The target is an ArnR1-like winged helix-turn-helix domain-containing protein from Myxococcota, possibly a single domain of it: MNGFADTQALPLLRLIVELRDADIPSNAVYLAAVSEYDHDAIDACLALLEAEQLICWSARGEQWTPTLRGLAIALNLPSFELGKPSFASSSSVKVA

The starting binder is a nanobody of 114 residues: QVQLVESGGGLVQAEGSLRLSCLVSGDIPIILNMGWYRQAPGKQREFVARITYFERITYADSVRGRFTISKDNSKKTLYLQMGSLQPEDTAVYYCRLNSPDEYWGQGTQVTVSS

Residues are numbered sequentially along each chain, not by an antibody scheme. The site on the target combines a largely nonpolar surface, formed by helical Leu15, Leu19, Ala22, Val29, Tyr30, Ala33 and Val34 and loop residues Ile24 and Leu82, with the charges of Arg14, Glu18, Glu36, Glu81 and Lys84. The nanobody meets it with all three CDR loops and part of its framework. The effects on binding described here are plausible, but they and the structures are computed, not measured.

Trial 1 pairs Leu32Phe in CDR1 with Arg56Tyr in CDR2. Leu32 rests against target Ile24, Tyr30, Ala33 and Val34, while Arg56 forms a salt bridge with target Glu18, near the like charge of Arg14. The variant comes out far behind the starting design in the prediction. It has no reliable placement, so neither aromatic ring can be singled out as the cause.

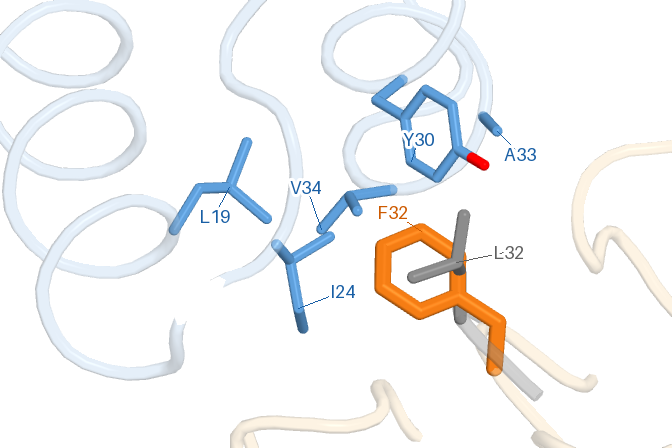
Leu32Phe is overlaid on the earlier pose, with the old side chain gray, the new one orange and target residues, including Ile24, Tyr30 and Val34, blue. The close-ups each come from a single predicted structure, whose polar contacts are dashed; the discussion ignores those that don't recur across predictions.

Trial 2 makes Arg56Lys, replacing the partner of target Glu18, and Glu102Asn in CDR3, where the glutamate only grazes target Ser92, Val93 and Lys94. The pair is computed to be strongly unfavorable, and its binding mode is uncertain. Keeping a positive charge at position 56 is apparently not enough in this combination.

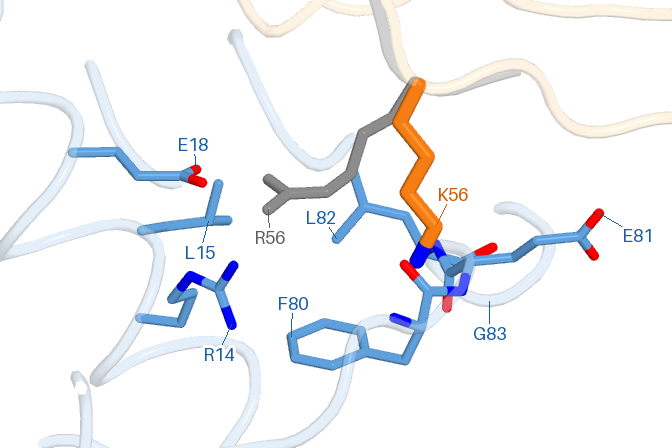
Arg56Lys is overlaid on the earlier pose beside target Arg14, Glu18 and Leu82.

Trial 3 combines Asn33Leu in CDR1 with Arg50Thr in CDR2. Asn33 hydrogen-bonds to the backbone of target Val34 and touches Glu36. Arg50 pairs with target Glu36, lies against Leu82 and hydrogen-bonds to the backbone of Ser35 and Gly83. This variant comes out ahead in the prediction and becomes the best design so far. Leu33 leans on target Glu36, which Thr50 hardly reaches. The lost polar bonds may not have repaid the cost of stripping water from those side chains, though the two mutations' shares are unknown.

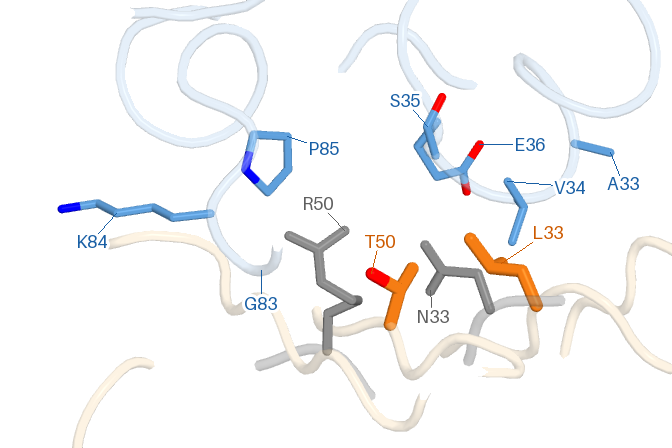
Arg50Thr and Asn33Leu appear with target Val34, Ser35, Glu36 and Gly83.

Trial 4 introduces Leu32Val and, in CDR3, Pro100Val. The leucine now touches target Ile24, Tyr30 and Val34, and the proline meets target Val29 and Tyr30. The prediction puts the variant far behind the best design so far, without a dependable pose. Shorter reach at position 32 or a looser CDR3 could be responsible.

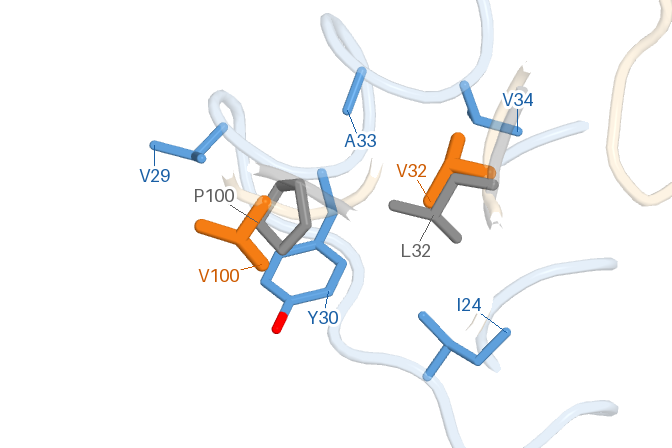
Leu32Val and Pro100Val are overlaid on the earlier pose near target Ile24, Val29 and Tyr30.

In trial 5, Tyr53Phe removes the hydroxyl from a CDR2 ring that sits against target Ile24. The mutation is computed to be unfavorable. Phe53 keeps the same contact, so the contacts do not explain the loss.

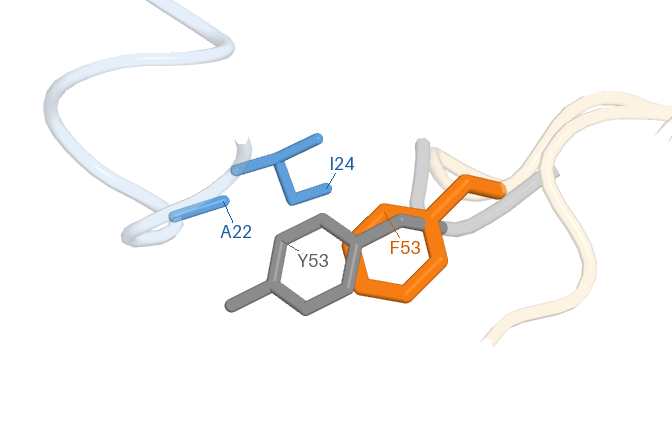
Tyr53Phe is shown beside target Ala22 and Ile24.

Trial 6 restores the arginine with Thr50Arg and adds Asn98Lys in CDR3. Thr50 only brushes target Glu36, whereas Asn98 touches target Ala33 and hydrogen-bonds to its backbone. The result falls far behind in the prediction. Arg50 regains its salt bridge and bonds to the backbone of target Leu82 and Gly83, but Lys98 lacks the bond to Ala33, and binder Leu32 parts from target Ile24 and Val34. Those losses may outweigh the added polar contacts.

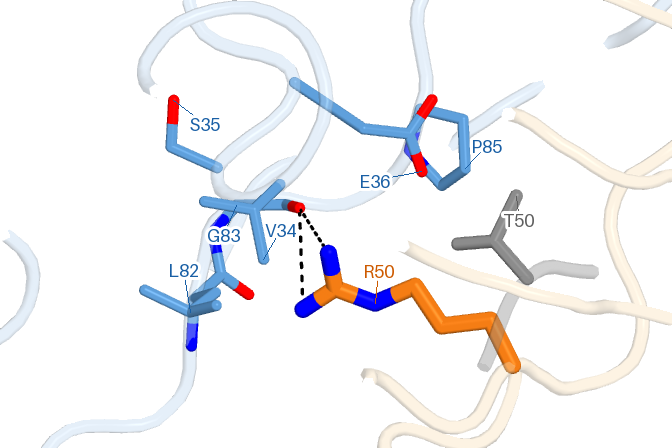
Thr50Arg appears with target Glu36, Leu82, Gly83 and Pro85.

Trial 7 tests Thr52Asn at a CDR2 position that touches target Val34. It is computed to be favorable and joins Leu33 and Thr50 in the best design so far. Asn52 keeps the contact and adds a hydrogen bond to the backbone of Val34. The longer side chain probably brings a donor within reach of the backbone carbonyl.

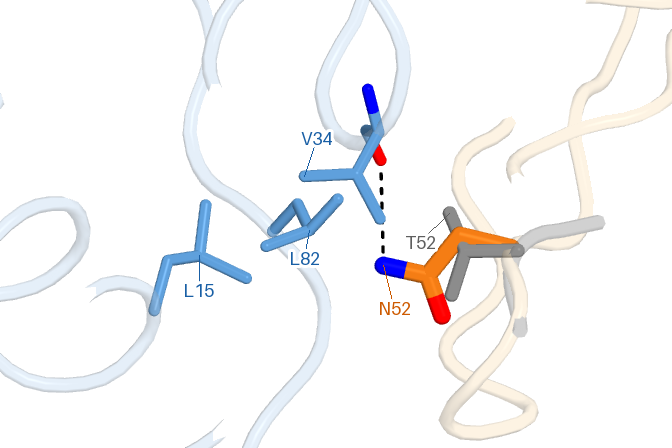
Thr52Asn is shown with target Leu15, Val34 and Leu82.

Trial 8 makes Leu32Trp, replacing the leucine nestled among target Ile24, Tyr30, Ala33 and Val34. The variant comes out far behind in the prediction and cannot be placed with confidence. Here position 32 alone is responsible, perhaps because an indole is too bulky for the space.

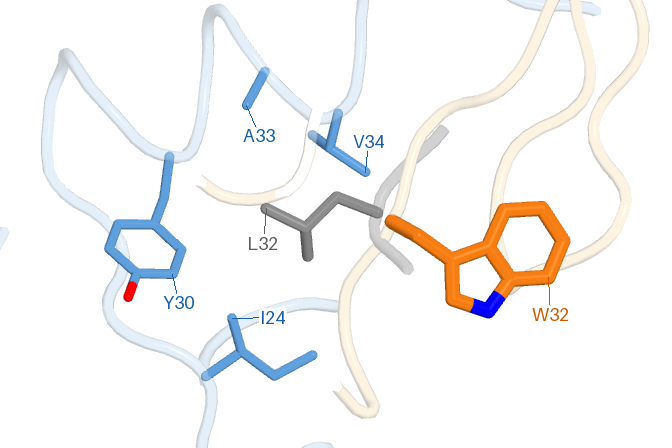
Leu32Trp is overlaid on the earlier pose among target Ile24, Tyr30, Ala33 and Val34.

Trial 9 puts Leu32Tyr on that same patch, together with Tyr59Lys in CDR2, where the tyrosine skims target Glu81. The combination is computed to be unfavorable. Tyr32 retains the leucine's partners, and Lys59 makes no lasting contact. The binder shifts, however: its Ile30 leaves target Ile24, and its Leu33 and Tyr37 lose target Glu36. Accommodating the ring may displace these neighbors, although Lys59 could also contribute.

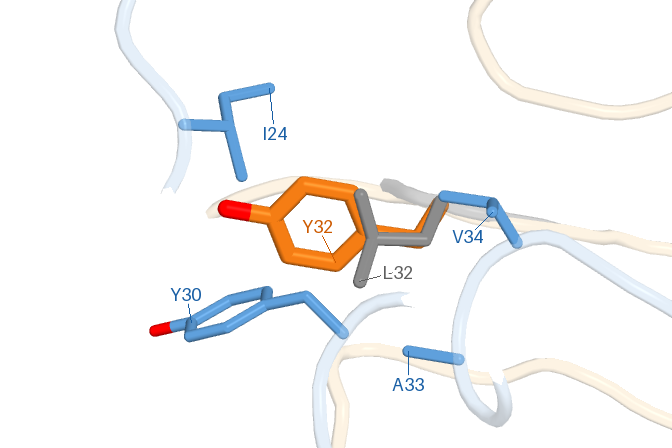
Leu32Tyr appears among target Ile24, Tyr30, Ala33 and Val34.

Trial 10 changes adjacent CDR2 rings with Tyr53Asn and Phe54Glu. Tyr53 touches target Ile24, and Phe54 lies across target Leu15, Glu18, Leu19 and Val34. In the prediction this variant lands far behind, with no trustworthy pose. Likely costs are the loss of aromatic packing and a negative charge facing nonpolar residues and target Glu18.

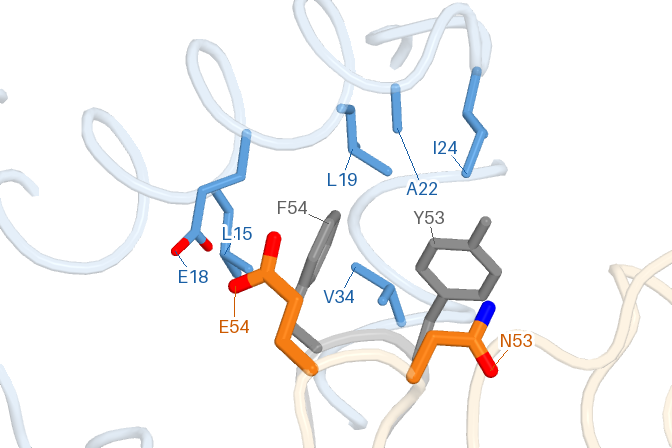
Phe54Glu and Tyr53Asn are overlaid on the earlier pose near target Leu15, Glu18, Leu19 and Ile24.

In trial 11, Pro100Tyr replaces the proline that meets target Val29 and Tyr30. The mutation is computed to be strongly unfavorable. Tyr100 touches and hydrogen-bonds to Tyr30, but the binder moves. Its Leu33 trades target Val34 for Leu82, which its Thr58 also comes to lean on, and its Phe54 trades target Leu15 for Ala22. The new bond seems to come at the price of a poorer overall fit.

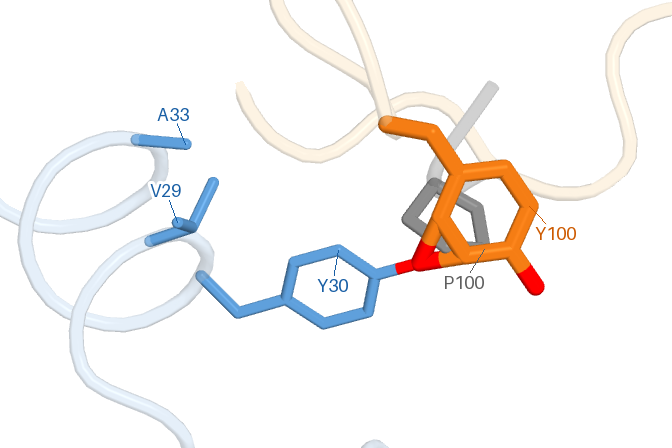
Pro100Tyr is shown with target Val29, Tyr30 and Ala33.

Trial 12 joins Ile30Leu in CDR1 to Pro100Lys. Ile30 rests on target Ile24, and Pro100 on target Val29 and Tyr30. The variant comes out behind in the prediction. In a shifted pose, Leu30 meets target Glu18 and Leu19, Lys100 meets target Ile24, and binder Leu33 loses target Val34. Both loops appear to have slipped from better-fitting positions, through either mutation or both.

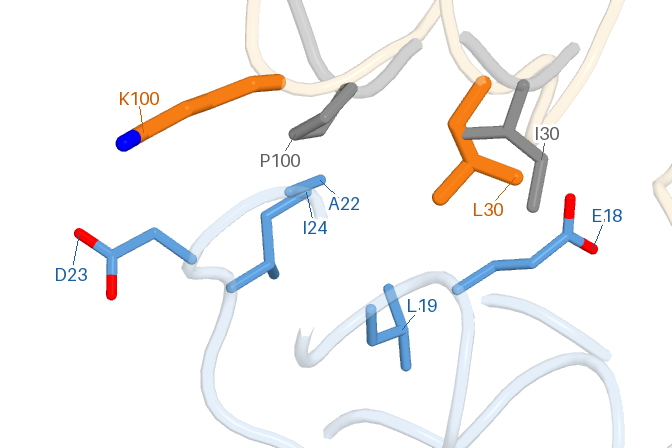
Pro100Lys and Ile30Leu appear near target Glu18, Leu19 and Ile24, with the old binder overlaid on the new pose.

Trial 13 makes Asn52Asp, exchanging the amide that bonds to the backbone of target Val34 for a carboxylate. This is computed to be unfavorable. Asp52 has no stable contact, and the pose shifts. Binder Phe54 and Arg56 gain target Ala22 and Phe80, but binder Leu32, Leu33 and Phe54 lose target Ala33, Val34 and Leu15, respectively. Aspartate matches asparagine in size but cannot donate a hydrogen bond when charged, which suggests that the donor matters.

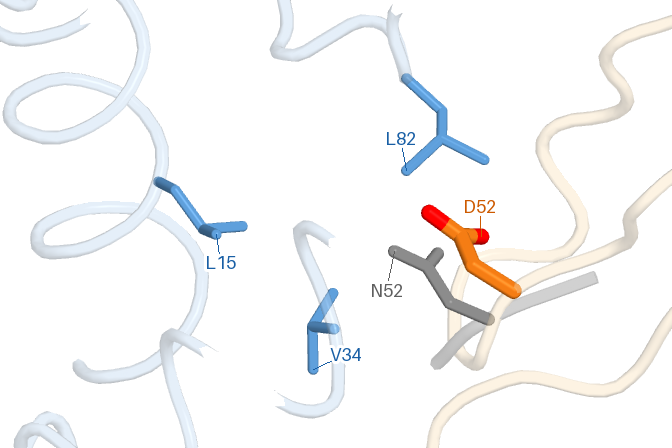
Asn52Asp is shown with target Leu15, Val34 and Leu82.

Trial 14 combines Tyr53His with Arg56Lys. Tyr53 contacts target Ile24, while Arg56 pairs with target Glu18, sits near Arg14 and touches Leu82. The prediction leaves this variant far behind, with its placement unresolved. Both positions have also been altered in earlier losing variants, so either mutation could be at fault.

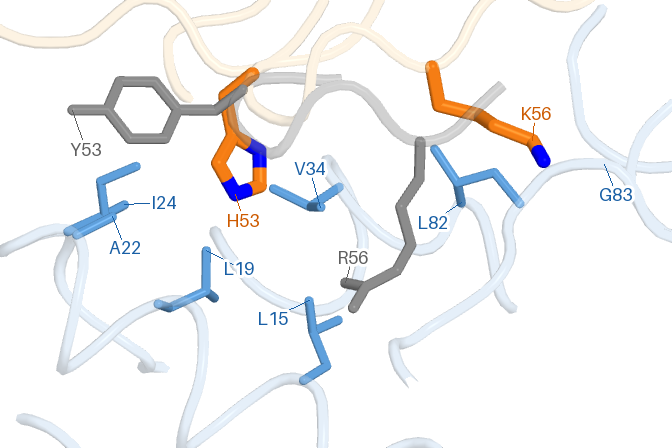
Arg56Lys and Tyr53His appear with target Leu15, Ile24 and Leu82.

Trial 15 tests Arg96His in CDR3, where the arginine forms a salt bridge with target Glu36. The change is computed to be strongly unfavorable, and no convincing pose emerges. Histidine is shorter and mostly uncharged, so it probably cannot sustain the ion pair, which may matter especially with binder Arg50 gone.

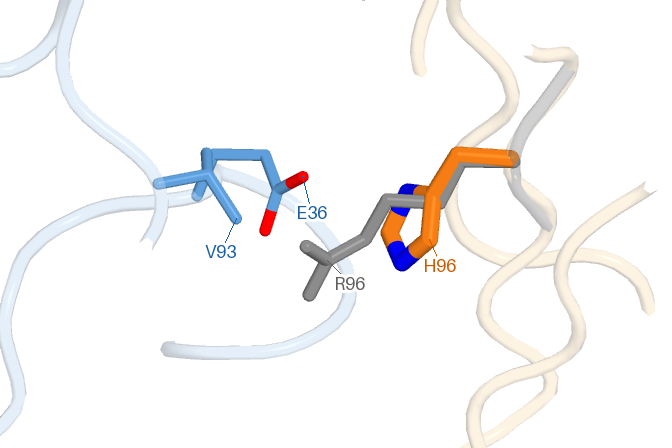
Arg96His is overlaid on the earlier pose with target Glu36 and Val93.

Trial 16 pairs Arg56Met with Glu102Tyr. Arg56 touches target Leu82 and bridges to Glu18 close to Arg14, while Glu102 has no persistent contact. The variant comes out ahead in the prediction, and both mutations are kept. Met56 settles against target Leu15 and Leu82, and Tyr102 against target Ala33. As the pose adjusts, binder Phe47 gains target Lys84 and binder Phe54 gains target Ala22. Added packing and relief of repulsion from Arg14 may outweigh the lost salt bridge, but neither mutation is tested alone.

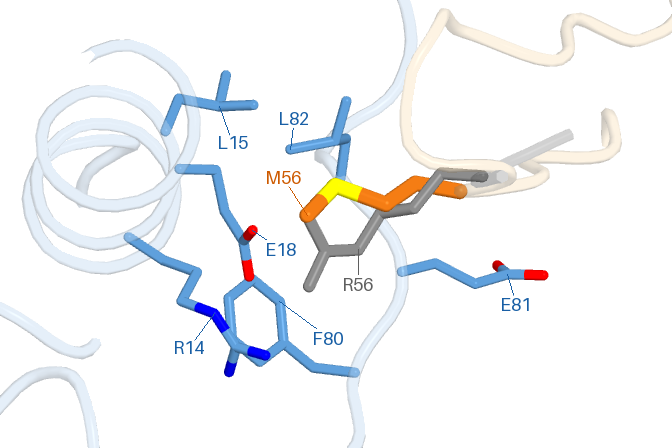
Arg56Met is shown with target Arg14, Leu15, Glu18 and Leu82.

The best design overall carries Asn33Leu, Arg50Thr, Thr52Asn, Arg56Met and Glu102Tyr. It has a confidently modelled interface and comes out far ahead of the start in the prediction. Its sequence is: QVQLVESGGGLVQAEGSLRLSCLVSGDIPIILLMGWYRQAPGKQREFVATINYFEMITYADSVRGRFTISKDNSKKTLYLQMGSLQPEDTAVYYCRLNSPDYYWGQGTQVTVSS

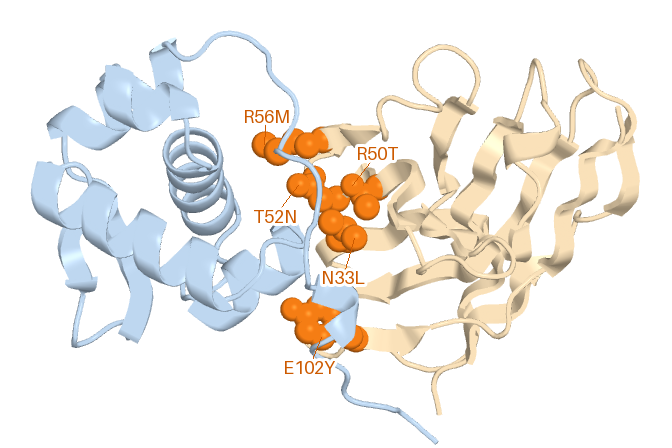
The final complex shows the target in pale blue and the binder in pale orange, with side chains that differ from the start as orange spheres.

Against this target, the predictions favor closely fitted nonpolar side chains over the helices: binder Leu32 on target Tyr30, Ala33 and Val34, and binder Phe54 on the patch around target Leu15 and Leu19. Binder Ile30 and Tyr53 cover target Ile24, and binder Pro100 meets target Tyr30. Leu33 with Thr50, and Met56 with Tyr102, are favored in the binder as pairs.

The best-supported polar features are a neutral donor at binder position 52 for the backbone of target Val34, and an arginine at 96 for target Glu36. Binder Tyr37 and Asn98 also hydrogen-bond to that glutamate, and Asn98 to the backbone of target Ala33. Binder Thr58, Asp61 and Arg64 engage target Leu82, Lys84 and Glu81, respectively, though they are never varied.

The predictions disfavor tryptophan at binder position 32, aspartate at 52, phenylalanine at 53, histidine at 96 and tyrosine at 100. On evidence from paired mutations only, they also argue against the other replacements tried at 32, 53 and 100, glutamate at 54, and lysine at 56 or 98. An extra hydrogen bond or salt bridge appears worthwhile when the packing around target Val34 stays intact.